# A minibinder on the helical face of a DUF3168 protein

The surface we are looking at belongs to a bacterial DUF3168 domain-containing protein. It is mostly helical, with nonpolar side chains lying among acidic and other polar ones. A 94-residue minibinder covered it using strands, loops and a helix.

The target: MLPPVYQTIQSPELSAIVGDKIGRHGSIEQGTQAPYVTWSLVSGQPYDQLSGTPPSDFMPTQIDSWSMDDAQVEVMASTIRTSLDAARICNRIVINQREPDTKLYRIGIEADFITHR

The starting binder: SLFERFAREAERRVRELLRERGYTDVELLRVLSVETERGVYFFFVARALRGGERIPLIIAVVASRESGEVKIGGTNKLSEETYEARVRAARAAQ

Predicted complex (target, then binder):
């Protein structure tokens, strides 16, 4: 079971920057021209539940913004965080660096998706 | 101010882009700006005529404090509903 990352983070503002280049890590083809967004599941862990409550999965997810432009990657991350906040999904920046071999700026957001059955 | 100069240049660049792509009768509204340490990002929504169809759009523009450059950061189409929602939100904030 995968968290609904695309459905949660897509927005007109983000799409103006990246178009449809939002995908699960490994689904974005190597050599795809920046800017783009990738995501991956960090882990899936069930919560302990009080009696009578349906089980849920805690699915921490990393969402990475990639761009050759530092200002652009900050705005990509900002738009994503706005969408996560509107969905009431706890999130934080866990990566903010320039990759030395590709020269791409990268901002990684970890988001705390919880899926109920 | 620098922000105001960037905003005016951003609008000019959007209008130039739309003209180059064959749009006419352009309605344009800046709906969001995001200031960052290294620059300003502007989002505009537009409705413009091309091929007999009036098309709603969103356009992103990036302005760099370091270089002073103002460049188109991307474009996409909108649904009419999303366009109207963004216009309403922008006008309510004024």
């Amino acid at each position: 079971m995968l968290p609904p990352v695309y459905q949660t983070i897509q927005s007109p503002e983000l799409s103006a920057i990246v178009g449809d280049k939002i995908g699960r890590h490994g689904s974005i083809e190597q050599g795809t021209q920046a800017p783009y967004v990738t995501w991956s599941l960090v882990s899936g862990q069930p919560y302990d539940q009080l009696s009578g409550t349906p089980p849920s999965d805690f699915m921490p997810t990393q969402i990475d913004s990639w761009s050759m432009d530092d200002a652009q990657v900050e705005v990509m991350a900002s738009t994503i965080r706005t969408s996560l906040d509107a969905a009431r999904i706890c999130n934080r920046i866990v990566i903010n660096q320039r990759e030395p071999d590709t020269k791409l700026y990268r901002i990684g957001i970890e988001a705390d998706f919880i899926t109920h059955r | 101010s620098l922000f105001e100069r960037f905003a005016r240049e951003a609008e000019r660049r959007v209008r130039e882009l739309l003209r180059e792509r064959g749009y006419t009768d352009v309605e344009l509204l800046r709906v969001l700006s995001v200031e960052t340490e290294r620059g300003v990002y502007f989002f505009f929504v537009a409705r413009a005529l091309r091929g007999g169809e009036r098309i709603p759009l969103i356009i992103a523009v990036v302005a760099s404090r370091e270089s002073g450059e103002v460049k188109i950061g991307g474009t996409n189409k909108l649904s009419e509903e999303t366009y109207e929602a963004r216009v309403r939100a922008a006008r309510a904030a004024q």

All structures and binding effects here came from computation rather than measurement. Every change was made in the binder, always on the best design so far, which I'll call the parent sequence.

## Threonine 36 to aspartate, tyrosine 41 to threonine

Threonine 36 to aspartate with tyrosine 41 to threonine, versus the parent sequence: the predicted binding advantage went to the parent. Loop residue Thr36 had touched target Glu74, while Tyr41, on strand 2, met target Ile17 and Val75 and hydrogen-bonded to Gln72. The variant could not be placed reliably, so charge repulsion and lost packing are only possible explanations.

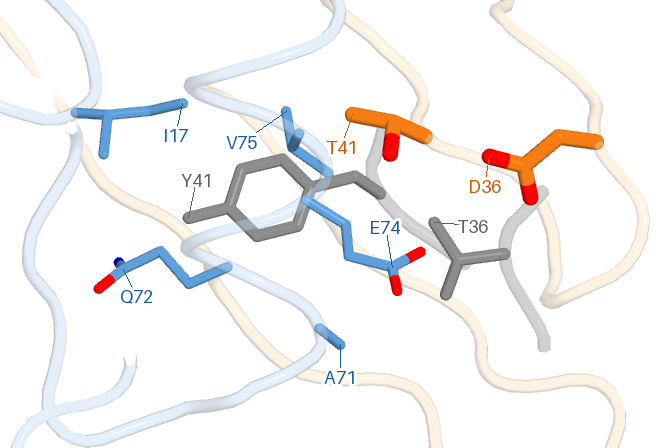
Tyrosine 41 to threonine and threonine 36 to aspartate, with old side chains gray, new ones orange, and target residues including Ile17, Gln72, Glu74 and Val75 blue. These views use one predicted model apiece and draw its polar contacts as dashes; only those that persist from model to model count as bonds in the text.

## Leucine 32 to arginine, tyrosine 41 to arginine

When introduced together, leucine 32 to arginine and tyrosine 41 to arginine severely impaired predicted binding. Leu32, on strand 1, had only grazed target Glu13. No dependable arrangement emerged, but a charge may have been unwelcome where Tyr41 had covered nonpolar target residues.

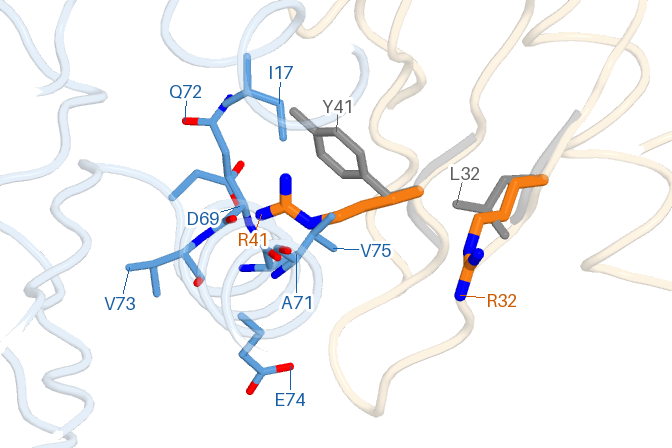
Leucine 32 and tyrosine 41 to arginine, overlaid on the parent's pose, with target residues including Ile17, Gln72 and Val75.

## Leucine 78 to tyrosine

Per the model, leucine 78 to tyrosine probably impaired recognition of the target, and by a lot. This loop leucine had rested against target Pro12. Perhaps the larger ring did not fit, though the variant's position was too uncertain to tell.

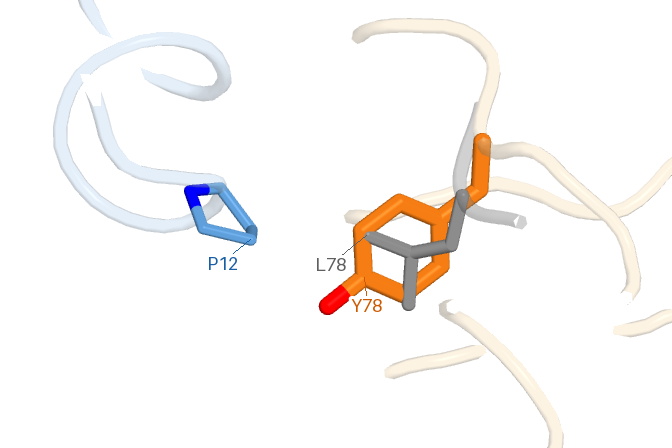
Leucine 78 to tyrosine, beside target Pro12.

## Alanine 60 to tyrosine, glycine 74 to tyrosine

As for alanine 60 to tyrosine with glycine 74 to tyrosine, the binder ended up with far worse predicted binding. From strands 3 and 4, both small residues had brushed target Ala16, and Ala60 also Ile17. There was no trustworthy structure, but I suspect that added bulk held the sheet off the helix.

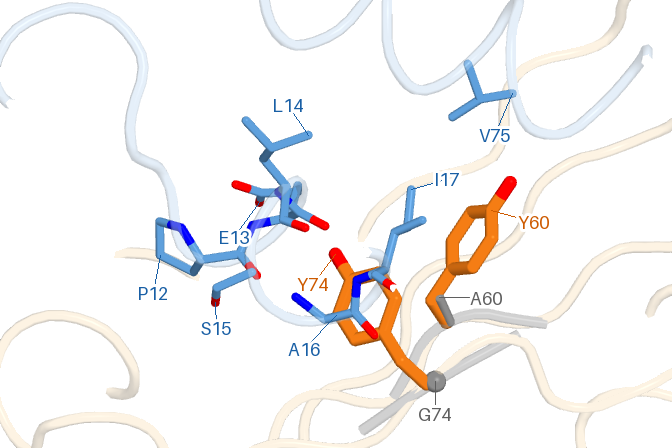
Alanine 60 and glycine 74 to tyrosine, overlaid on the parent's pose, with target residues including Ala16 and Ile17.

## Glycine 39 to tyrosine, threonine 75 to methionine

Note that glycine 39 to tyrosine with threonine 75 to methionine was expected to strengthen the complex. Gly39, on strand 2, had lacked a steady partner, whereas tyrosine lay against target Ala71 and Glu74, plausibly adding useful packing. Position 75, on strand 4, kept its backbone hydrogen bond to the backbone of target Ala16.

Elsewhere, binder Val62 gained contact with target Ala71, while binder Thr36, Arg38 and Tyr41 stopped packing against target Glu74, Asp70 and Ile17, respectively. This comparison could not divide the credit, and both changes entered the parent sequence.

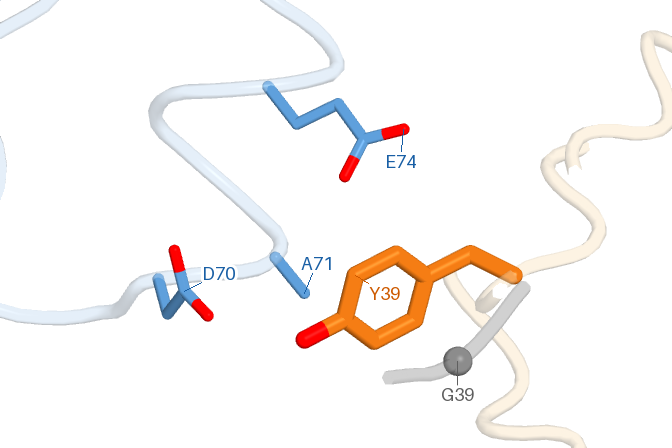
Glycine 39 to tyrosine, with target Asp70, Ala71 and Glu74.

## Phenylalanine 43 to asparagine

Phenylalanine 43 to asparagine versus the parent sequence: a large advantage to the parent in computed binding. From strand 2, the ring had leaned on target Glu13 and Val75. A small polar amide presumably could not replace that broad surface, although the variant's contacts were unresolved.

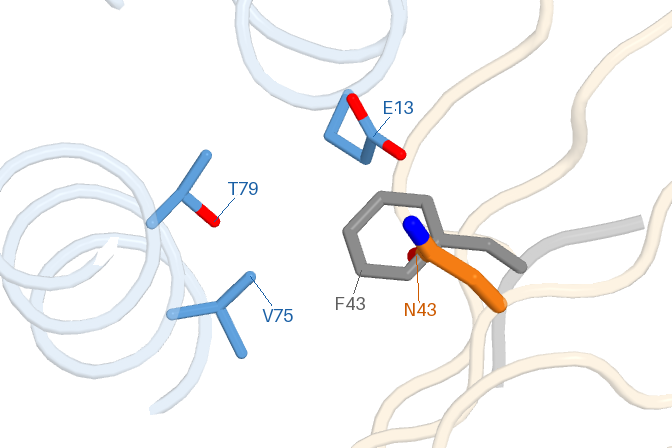
Phenylalanine 43 to asparagine, with target Glu13, Val75 and Thr79.

## Lysine 71 to threonine

In this binder, lysine 71 to threonine sharply impaired modelled binding. Lys71, on strand 4, had formed a salt bridge with target Asp69. The new complex was uncertain, but short, uncharged threonine could not supply that pairing, which may explain the loss.

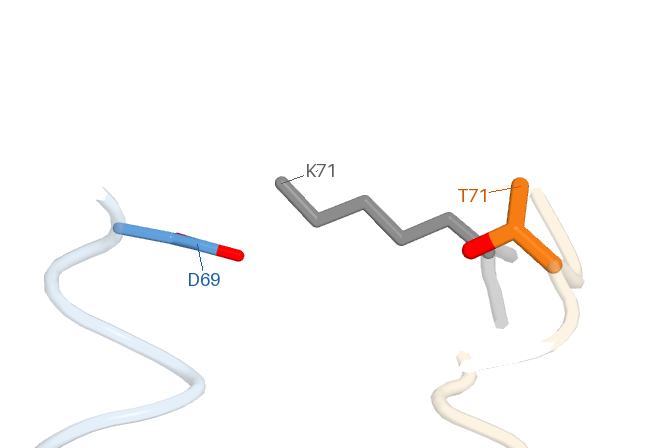
Lysine 71 to threonine, beside target Asp69.

## Phenylalanine 43 to histidine, lysine 71 to histidine

According to the model, phenylalanine 43 to histidine with lysine 71 to histidine probably did great harm to recognition. No convincing placement emerged. Histidine is more polar than phenylalanine and mostly neutral, so both the packing against target Glu13 and Val75 and the bridge to Asp69 may have suffered.

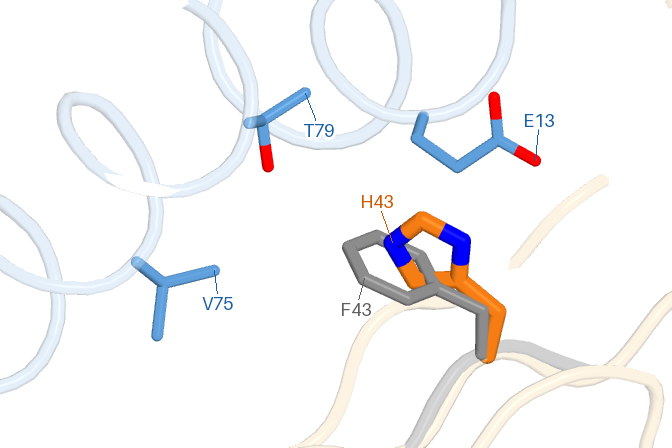
Phenylalanine 43 to histidine, overlaid on the parent's pose, with target Glu13, Val75 and Thr79.

## Tyrosine 41 to isoleucine

With tyrosine 41 to isoleucine, the binder ended up binding better in the prediction, and the change was carried forward. Both side chains touched target Val75, but compact, nonpolar isoleucine may have matched it more snugly. That would fit the earlier losses with polar threonine and charged arginine, though each had come with another change.

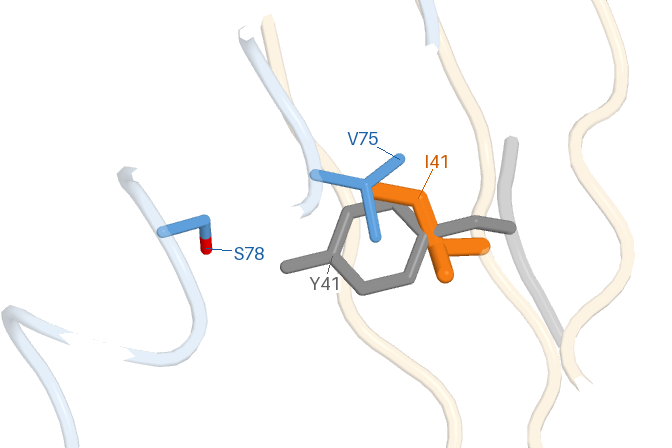
Tyrosine 41 to isoleucine, with target Val75 and Ser78.

## Asparagine 76 to arginine

Asparagine 76 to arginine was expected to weaken the complex greatly. Asn76, on strand 4, had touched target Ser15 and hydrogen-bonded to its backbone. Arginine kept both interactions and also reached target Ala16 and Gly19. So the contacts did not explain the loss: touching more need not help.

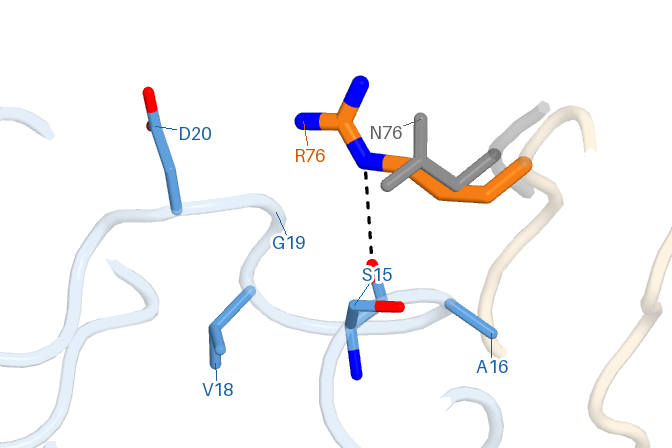
Asparagine 76 to arginine, with target residues including Ser15, Ala16 and Gly19.

## Methionine 75 to threonine

Methionine 75 to threonine versus the parent sequence: advantage to the parent in predicted binding. This reversal isolated half of the earlier pair and showed that methionine itself contributed in this background. The backbone hydrogen bond to target Ala16 survived either way, leaving the reason unclear.

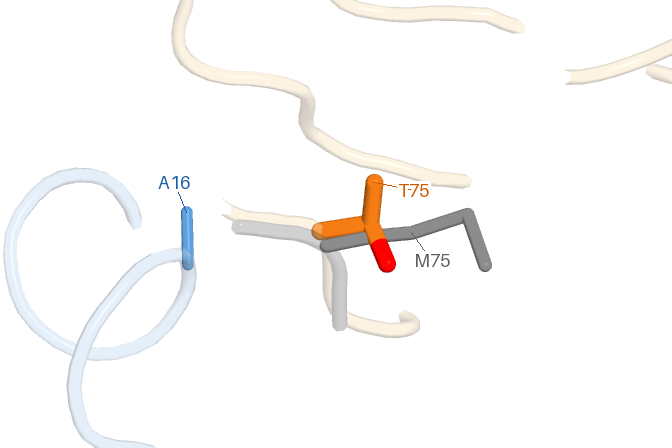
Methionine 75 to threonine, beside target Ala16.

## Glycine 73 to alanine

Once introduced, glycine 73 to alanine improved computed binding, and it joined the parent sequence. The backbone here, on strand 4, still hydrogen-bonded to target Gln72, and binder Val62 regained a contact with target Ala71 that had lapsed when Ile41 arrived. Being less flexible than glycine, alanine may have steadied the strand.

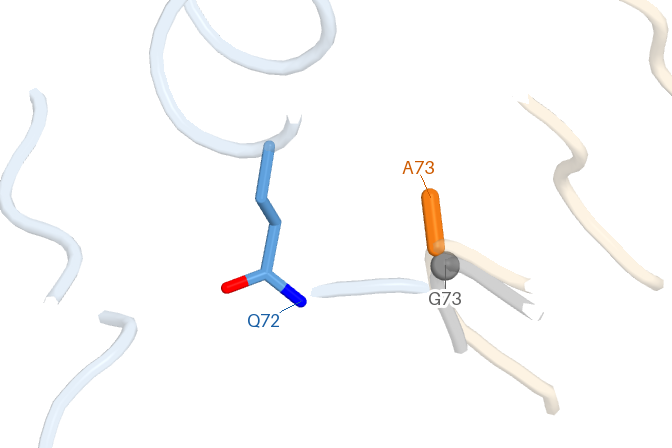
Glycine 73 to alanine, beside target Gln72.

## Alanine 73 to serine, leucine 78 to alanine

Per the model, alanine 73 to serine with leucine 78 to alanine probably impaired recognition. Serine preserved the backbone bond to target Gln72, and binder Asn76 gained contact with target Ala16, but position 78 lost its already faint touch on target Pro12. Either added polarity or lost packing could have been responsible.

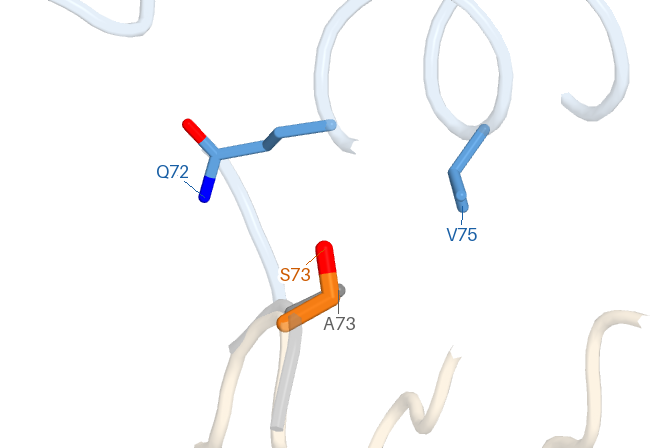
Alanine 73 to serine, with target Gln72 and Val75.

## Threonine 36 to tyrosine, isoleucine 58 to arginine

As for threonine 36 to tyrosine with isoleucine 58 to arginine, modelled binding ended up much worse. Thr36 had been hydrogen-bonding to target Glu74, and Ile58, on strand 3, had nestled against target Pro12, Glu13 and Ala16. Burying a charge there seemed a likely penalty, but the structure was unreliable and neither change was tested alone.

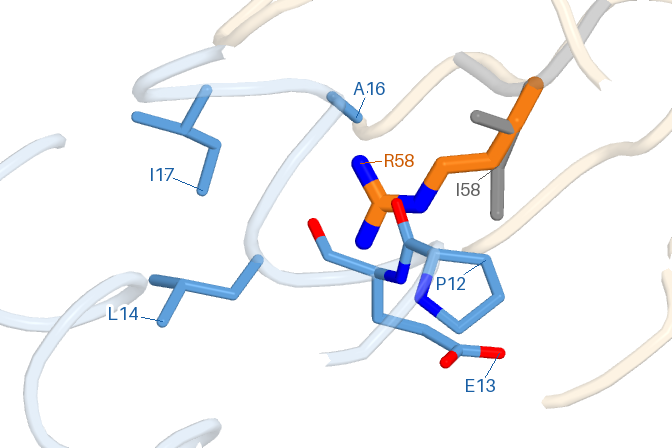
Isoleucine 58 to arginine, overlaid on the parent's pose, with target residues including Pro12, Glu13 and Ala16.

## Arginine 86 to valine

Note that arginine 86 to valine was expected to leave the complex about as strong as before. This helix 2 position gave up its salt bridge to target Glu13 but still touched Pro12, while binder Leu32 settled against Glu13. The bridge was apparently dispensable or compensated for. The parent sequence kept arginine.

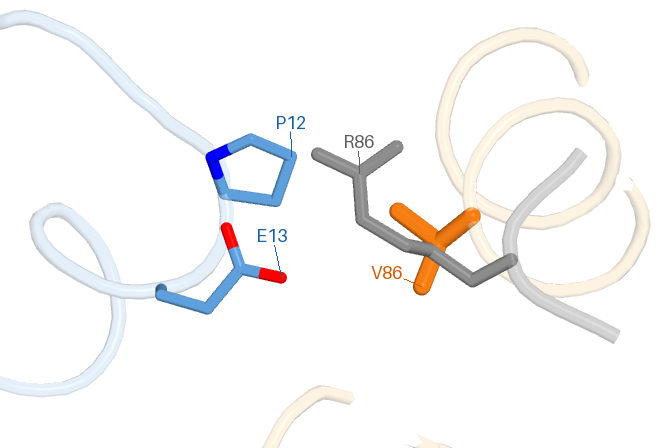
Arginine 86 to valine, with target Pro12 and Glu13.

## Valine 62 to isoleucine

Valine 62 to isoleucine versus the parent sequence: a wide advantage to the parent in predicted binding. Both residues reached target Ala71 and Val75 from strand 3, so the contacts offered no explanation. Possibly there was no room for even one extra carbon.

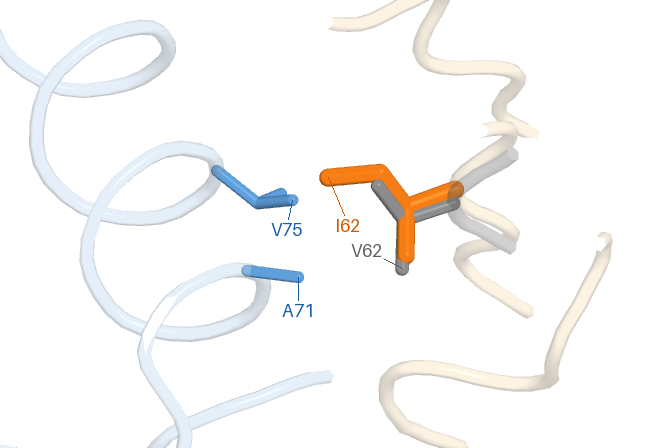
Valine 62 to isoleucine, with target Ala71 and Val75.

## Leucine 32 to isoleucine

Placed in this binder, leucine 32 to isoleucine had no appreciable effect on predicted binding. Isoleucine lay against target Glu13, which leucine had only skimmed, but the closer contact apparently added little. Leucine stayed.

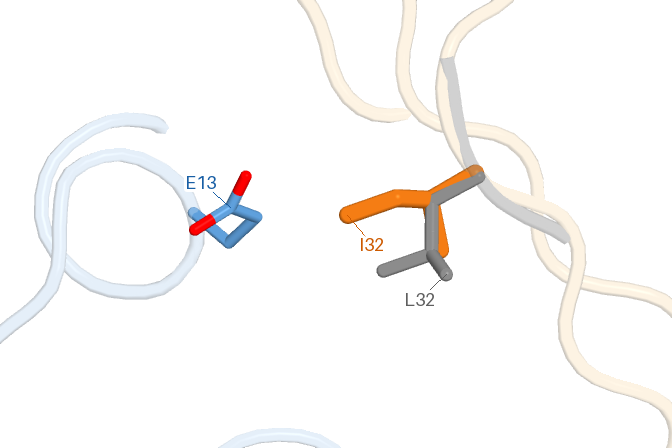
Leucine 32 to isoleucine, beside target Glu13.

## The resulting design and what the target wanted

The best design carried glycine 39 to tyrosine, tyrosine 41 to isoleucine, glycine 73 to alanine and threonine 75 to methionine. Its predicted binding was far better than the starting binder's, and its interface was modelled with confidence.

Its sequence: SLFERFAREAERRVRELLRERGYTDVELLRVLSVETERYVIFFFVARALRGGERIPLIIAVVASRESGEVKIAGMNKLSEETYEARVRAARAAQ

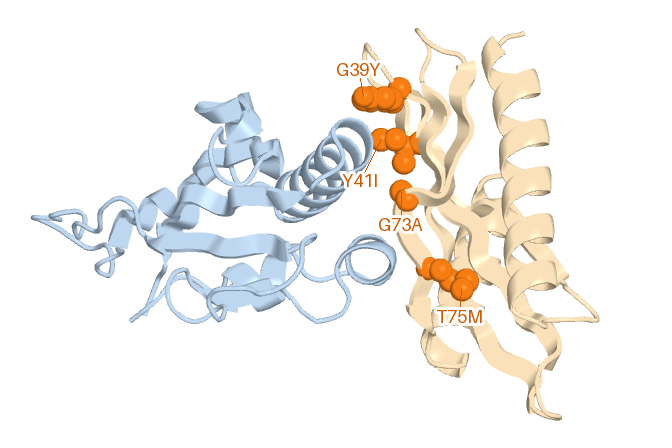
The whole final complex, with the target pale blue, the binder pale orange and side chains that differ from the start as orange spheres.

So what should you take away? The predictions favored a closely fitted nonpolar sheet: binder Ile41 and Val62 against target Val75, Phe43 against target Glu13, and Ile58 against target Pro12, Glu13 and Ala16. They also favored methionine at binder position 75, alanine at 73, and small residues at 60 and 74, a pair tested only together. Binder Tyr39 covered target Ala71 and Glu74, though its own contribution was never isolated.

Around that packing, the favored design paired binder Lys71 with target Asp69 and Asn76 with target Ser15, and kept hydrogen bonds from the strand 4 backbone to target Ala16 and Gln72. Binder positions 32 and 86 tolerated the changes tried. The predictions argued against losing the lysine, enlarging binder residues 62, 76 or 78, and putting polar or charged side chains into the nonpolar face of the sheet.